# A nanobody against a ribosome hibernation promoting factor

The target was a ribosome hibernation promoting factor from Planctomycetota, possibly just one domain of it: MNSPMKINTIARHVELTQTIEEYVMKKAERLPRYFDRIESIEIIIDKSHHDFEIEVISYIEHGDPIVARSESQDMYACIDQCMDRAVRQLSDHKSRLQDRKHNTGS

The starting nanobody was: QVQLVESGGGLVQAGGSLRLSCAASGITLRRFLTAWYRQDPGKQRALVARIINPDDSEYDDSVKGRFTISRDNAKNTVHLQMNSLKPEDTAVYYCNAWRGVYGLDYWGQGTQVTVSS

Backbone model:
């Protein structure tokens, strides 16, 4: 087993099954594919009434944390939506850094 | 050694304003999720404001439109601008820096805000 980036999942007002924990981990482990300077990832899963609320926090090596949030009555949909948003935010972050590096006034 | 030091609290009349400051040493605040919490006697600390992203912040409903959280990266400080203060805003206010992956949860010692009617 490689020495993976640190990923931490916190559950609030909900108990996560092993299947859900493994699903979240599998999705989170793919985030560095979209931007490789992530120091660590923190996932917070909460439940309020009928809604699950998920935050995916990507702690960036040289910048602000990138925070994706989602809300859904369906746990798996909430995870998928939040992870898709995190992917987009990381990809956009990578593009902005590459544009600054190559953009001298165009 | 990490330190968070709050300042700017005090006694103010209802309708007044205060600006709380939190100076950090031993950490770079922009790498953390930063927030202000309040604590009433005998109660647990409650979120007042949190910086989510550089352009996005979260507020407790009771302070929306009156309080503004901001961060100065050059000075390594976080601030809470408190306008239109009410007596119910009276509490001890704490600065918090959170990075839970490594168990990092730093708190200042708090600054008292007292709003008289």
């Amino acid at each position: 087993m490689n020495s993976p980036m640190k990923i931490n999942t916190i559950a609030r007002h909900v108990e996560l099954t092993q299947t859900i924990e493994e699903y979240v981990m599998k999705k989170a482990e793919r985030l560095p594919r979209y931007f490789d300077r992530i120091e660590s990832i923190e996932i917070i899963i909460d439940k309020s009434h009928h809604d699950f609320e998920i935050e995916v926090i990507s702690y960036i090596e040289h910048g602000d944390p990138i925070v994706a949030r989602s809300e859904s009555q369906d746990m798996y949909a909430c995870i998928d939506q939040c992870m898709d948003r995190a992917v987009r935010q990381l990809s956009d972050h990578k593009s902005r850094l590459q544009d600054r590096k190559h953009n001298t006034g165009s | 050694q990490v330190q968070l030091v709050e300042s700017g609290g005090g006694l103010v009349q209802a309708g007044g304003s205060l600006r709380l400051s939190c100076a950090a040493s031993g950490i770079t605040l922009r790498r953390f999720l930063t927030a202000w919490y309040r604590q009433d006697p005998g109660k647990q600390r409650a979120l007042v404001a949190r910086i989510i992203n550089p352009d996005d912040s979260e507020y407790d409903d009771s302070v929306k439109g009156r309080f503004t959280i901001s961060r100065d990266n050059a000075k390594n400080t976080v601030h809470l601008q408190m306008n239109s203060l009410k007596p119910e805003d009276t509490a001890v206010y704490y600065c918090n820096a959170w990075r839970g992956v490594y168990g990092l949860d730093y708190w200042g010692q708090g600054t008292q805000v007292t709003v008289s009617s």

The site lay mainly on the target's β-strands and adjoining loops. The nanobody's CDR3 met the strands around target E39, E42 and Y59, CDR1 faced the loop carrying D64, and CDR2 lay beside V67 and R69. Residues are numbered sequentially along each chain, not by an antibody scheme.

All structures were modeled, and the effects on binding are estimates that no experiment has checked. Each design was made from, and compared with, the best so far, called the working design.

## The CDR3 tip and the acidic side chains

The first design carried V101L. Binder V101, in CDR3, nestled among target K6, N8, S40, E42 and Y59, and its backbone hydrogen-bonded to E42. The design came out behind in the prediction. Leucine kept only the K6 contact, which suggests that the compact, β-branched valine fitted a space the longer side chain could not.

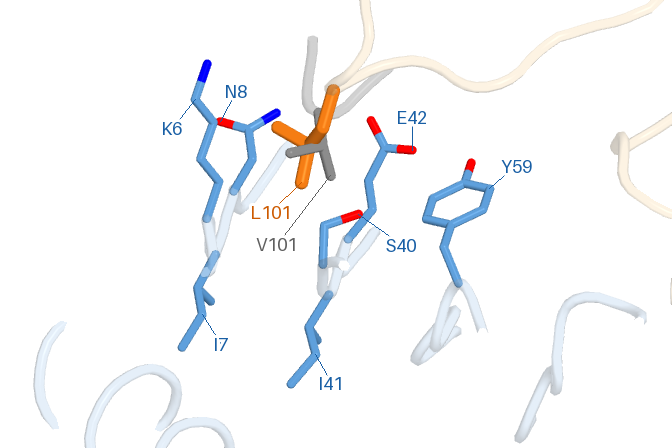
V101L near target K6, S40, E42 and Y59, with the old side chain in gray, the new one in orange and target residues in blue. Throughout, dashed lines are the polar contacts of just the one model drawn; the description keeps to bonds found in a majority of the models.

R99E reversed the charge of a CDR3 arginine that formed a salt bridge with target E39 and lay against Y59. The predicted loss was large, and the nanobody could no longer be placed reliably. A glutamate here would presumably repel E39.

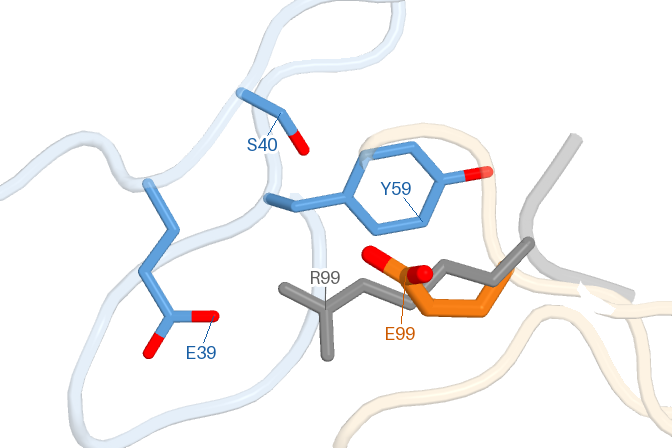
R99E laid onto the earlier design's pose, beside target E39, S40 and Y59.

In CDR1, R30L replaced an arginine that rested against target D64 and paired with its charge. This design was predicted to bind much more weakly, with no dependable binding mode. Leucine offers an aspartate no polar partner, which probably accounted for the drop.

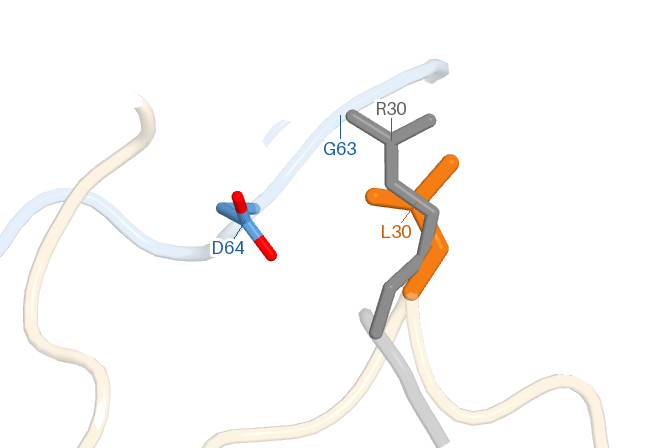
R30L beside target G63 and D64.

R99G removed the side chain that reached target E39 and Y59. The predicted effect was strongly negative, and the pose became uncertain. Glycine adds no opposing charge, so repulsion was evidently not needed for a loss at this position, though extra loop flexibility may have contributed.

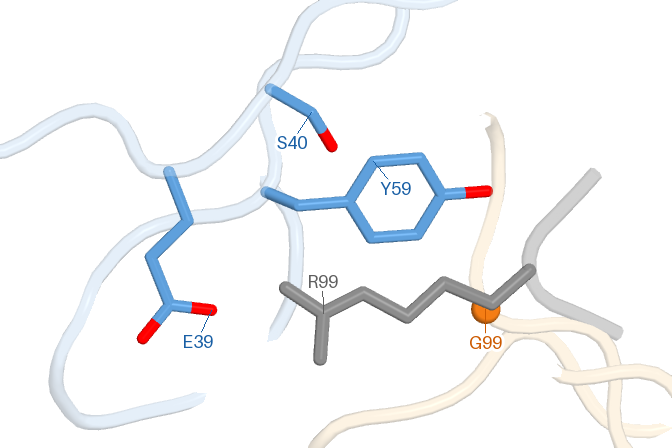
R99G with target E39, S40 and Y59.

## Along the target's strands

The next design combined T28I+F32G+N53S. In CDR1, T28 had no steady target contact and F32 only grazed target P65, while N53 in CDR2 hydrogen-bonded to the backbone of target V67. It fell far behind in the prediction and gave no trustworthy complex. Losing the phenylalanine might have unsettled CDR1, but this design could not separate the swaps.

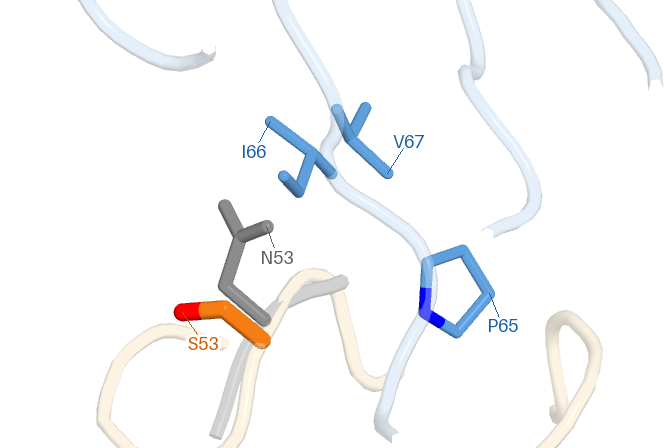
N53S near target P65, I66 and V67.

R99L put a hydrophobic side chain in place of the arginine contacting target E39 and Y59. It brought a large predicted loss and left the binding mode unresolved. Leucine could in principle lean on a tyrosine but cannot pair with a glutamate, so the positive charge looked like the common requirement.

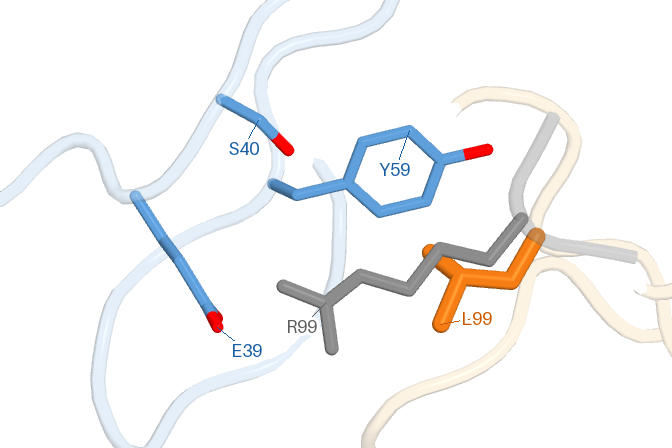
R99L facing target E39, S40 and Y59.

R50T+Y102H changed both CDR2 and CDR3. Binder R50 formed a salt bridge with target E55, though it also sat near the like charge of R69, and binder Y102 lay against target K6 and S40. The pair was predicted to bind far more weakly, and no convincing pose emerged. Removing the salt bridge was a plausible cause, although the histidine could not be excluded.

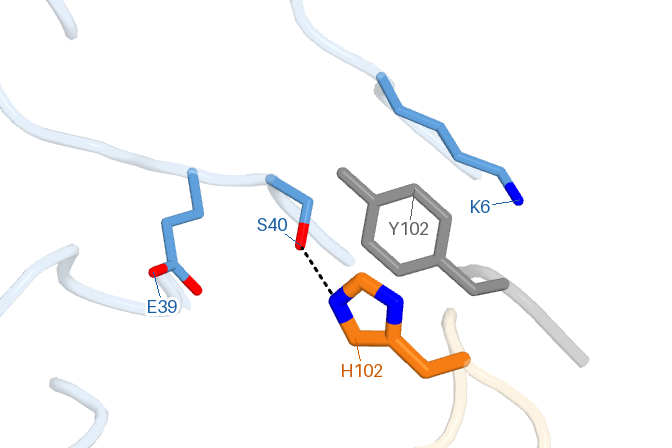
Y102H near target K6, E39 and S40.

Y102N, made alone, exchanged the ring lying against target K6 and S40 for a small amide. It came out ahead in the prediction and became the working design. Asparagine merely brushed S40, so the contacts do not explain the gain, but the ring was apparently dispensable.

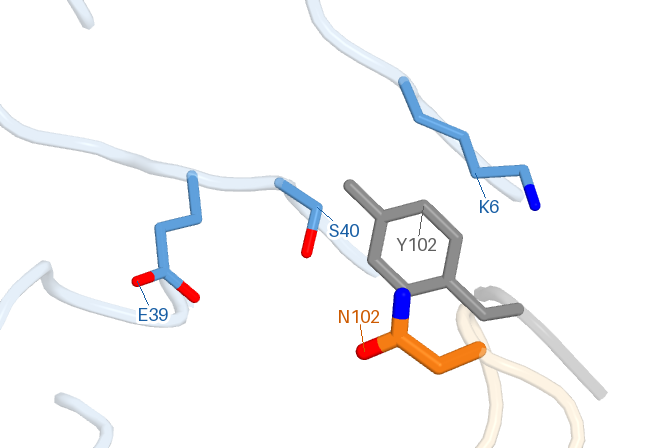
Y102N near target K6, E39 and S40.

## The D64 loop and its flanks

R31L+P54Y+R99I touched every CDR. In the working design, binder R31 only skimmed target Y59, E61, G63 and P65, binder P54 sat against D64, and R99 still engaged E39 and Y59. The predicted effect was heavily negative, with the nanobody's placement in doubt. Given the earlier swaps at position 99, losing that arginine may have been enough, so little could be concluded about the other changes.

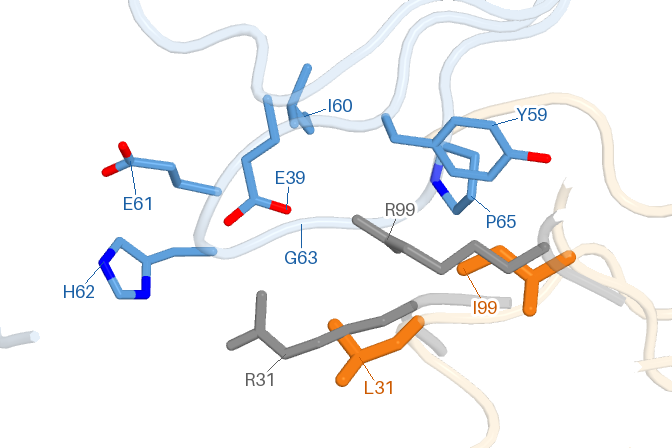
R31L and R99I with target E39, Y59, E61, G63 and P65.

N53S was then made alone, replacing the CDR2 amide that hydrogen-bonded to the backbone of target V67. Predicted binding was essentially unchanged, and the swap was not kept. Serine made no steady contact, so that hydrogen bond seemed to be worth little. The earlier loss with T28I+F32G+N53S therefore more likely involved the CDR1 swaps.

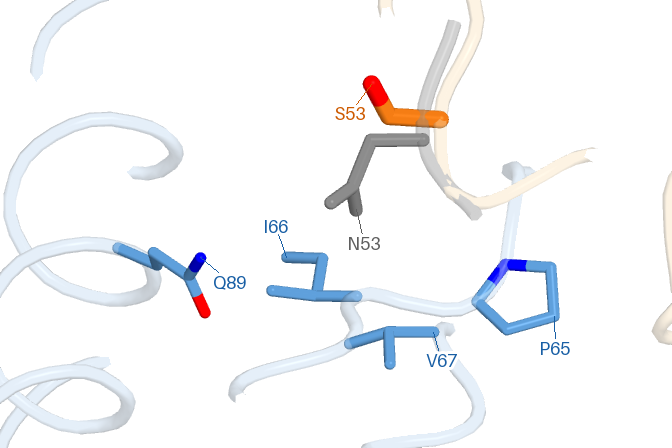
N53S near target P65, I66, V67 and Q89.

R30D put an acid where the arginine touched target G63 and D64 and formed a salt bridge with the latter. The design came out far behind in the prediction, without a well-defined pose. Like leucine, aspartate gave up the salt bridge, and it probably repelled D64 as well.

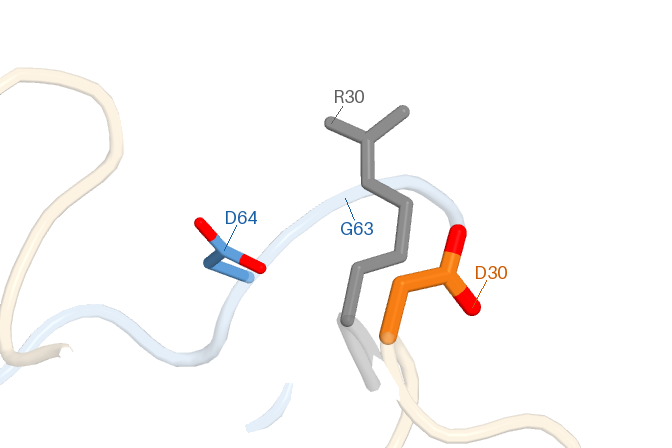
R30D beside target G63 and D64.

F32L+N53L+G100F followed. Binder F32 lightly touched target P65, N53 bonded to the V67 backbone, and G100 in CDR3 used its own backbone to hydrogen-bond to target E42. The result was a large predicted loss and no reliable complex. A phenyl ring may not fit where the glycine approached the sheet so closely, although the swaps were not separated.

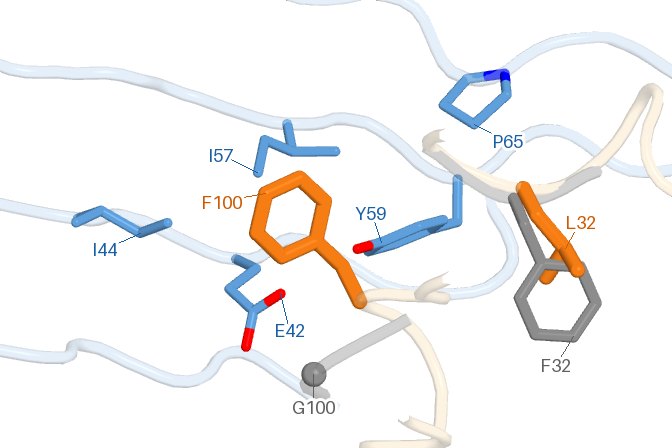
G100F and F32L laid onto the earlier design's pose, with target E42, I44, I57, Y59 and P65.

In R31K+N53S+W98Y, the old R31 had only glancing contacts around target Y59 and P65, N53 bonded to the V67 backbone, and W98 in CDR3 covered target I10, E42 and I44. This design was predicted to bind more tightly and became the working design.

Y98 hydrogen-bonded to target E42 and lay against E42 and I44, S53 met I66, and K31 stayed lightly engaged. CDR2 also gained contacts: binder I52 made a backbone-to-backbone hydrogen bond with target V67, P54 reached I66, and D55 reached R96 on a helix. Binder L33 lost target I57 and P65, and I52 lost R69. The tyrosine hydroxyl and the reseated CDR2 were both plausible contributors. N53S alone had been neutral, so the gain probably needed at least one of the other swaps.

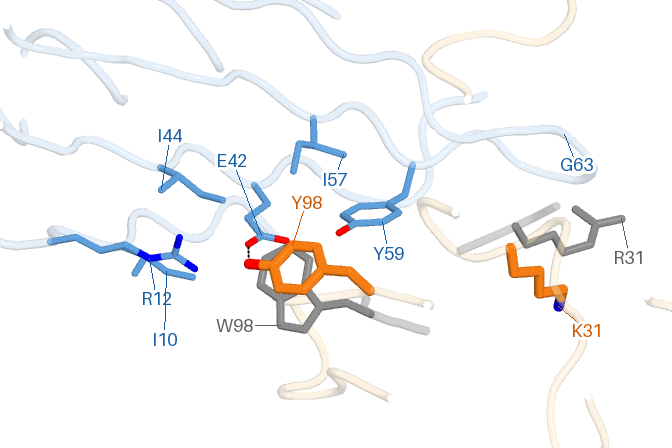
W98Y and R31K with target I10, E42, I44, Y59 and G63.

## CDR2 and the edge of the sheet

R30N+I52V came next. By now binder R30 rested against target G63 without its salt bridge to D64, while I52 contacted V67 through both side chain and backbone. The predicted effect was positive, and this became the working design.

N30 formed a backbone-to-backbone hydrogen bond with target D64, and V52 preserved both V67 contacts. Binder K31 gained a hydrogen bond to the target's E61 backbone, I51 met D64, and P54 met G63. Smaller side chains may have let the loops settle closer, though neither swap was isolated. Unlike the leucine and aspartate tried earlier, asparagine was both polar and neutral, and it replaced an arginine that had already lost its charge partner.

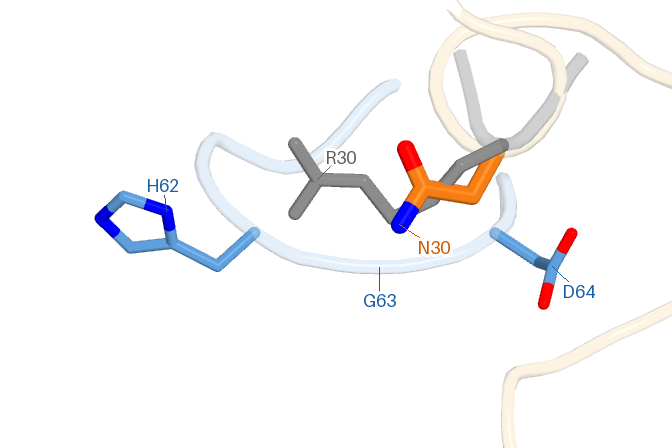
R30N beside target H62, G63 and D64.

L33K+R50T+P54E altered CDR1's L33, which touched target V67, along with R50, paired with target E55, and P54, tucked among target I60, G63, D64, I66 and H93. The design dropped far behind in the prediction. K33 took over the E55 salt bridge, T50 had no steady contact, and E54 only grazed D64. Despite new contacts, including a salt bridge from binder D56 to target R69, the backbone bonds from N30 to D64 and V52 to V67 disappeared. A glutamate was probably ill suited to the proline's partly hydrophobic niche beside D64, but any of the swaps could have contributed.

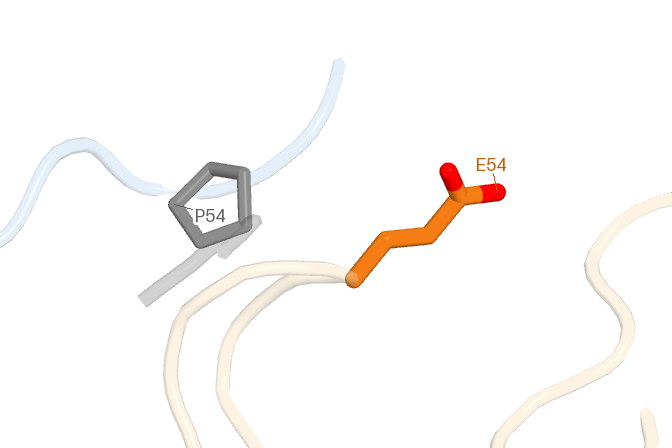
P54E with the old binder laid onto the new pose, where no target residue is close enough to be drawn.

S53Y+G100S enlarged two small residues: binder S53 touched target I66, and the G100 backbone hydrogen-bonded to target E42 and Y59. The design was predicted to bind much more weakly. Y53 spread over target D64, P65 and I66 and hydrogen-bonded to R96, while S100 bonded to E42 but not Y59. Binder L33 moved from target V67 to I57, I51 left D64, and V52 lost its backbone bond to V67. Added bulk at either position may have pushed the loops out of register, outweighing the new contacts.

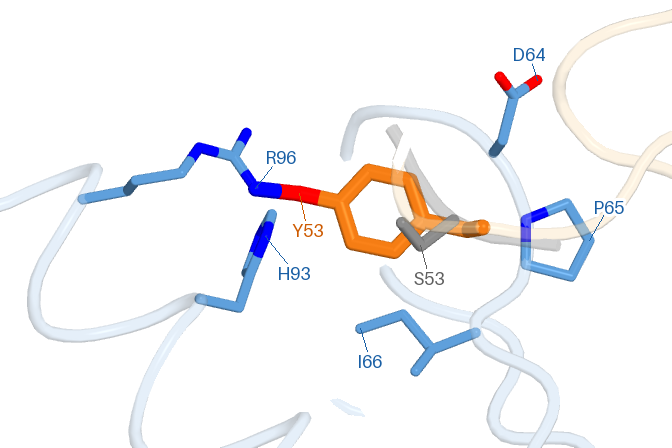
S53Y with target D64, P65, I66, H93 and R96.

## The whole interface

The best design carried R30N+R31K+I52V+N53S+W98Y+Y102N. It came out far ahead of the start in the prediction, with a confidently modeled interface.

Its sequence was: QVQLVESGGGLVQAGGSLRLSCAASGITLNKFLTAWYRQDPGKQRALVARIVSPDDSEYDDSVKGRFTISRDNAKNTVHLQMNSLKPEDTAVYYCNAYRGVNGLDYWGQGTQVTVSS

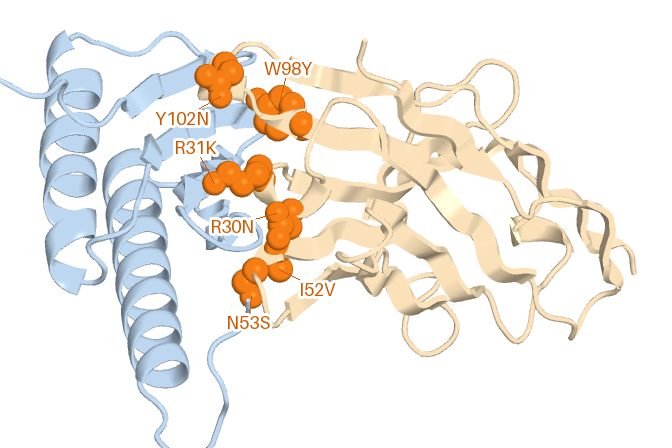
The final complex, with the target in pale blue, the binder in pale orange and side chains that differ from the start as orange spheres.

The predictions favor positive charges facing this target's acids. Binder R99, against target E39 and Y59, had the clearest support, since every replacement brought a large predicted loss. In the final model, K31 also paired with target E39, R50 with E55 and framework R71 with D64, while binder D55 paired with target R96.

In CDR3, they favor a tyrosine at 98 that can bond to target E42, glycine at 100, compact valine at 101 and asparagine over tyrosine at 102. Along the target's D64–V67 stretch, they favor backbone pairing through a neutral, polar residue at 30 and valine at 52, with a small residue at 53 and proline at 54. Several of these preferences rest on combined swaps.

They argue against removing the charge at 99, placing leucine or an acid at 30, and lengthening 101. Less certainly, they disfavor threonine at 50, replacing F32, an acid at 54 and added bulk at 53 or 100.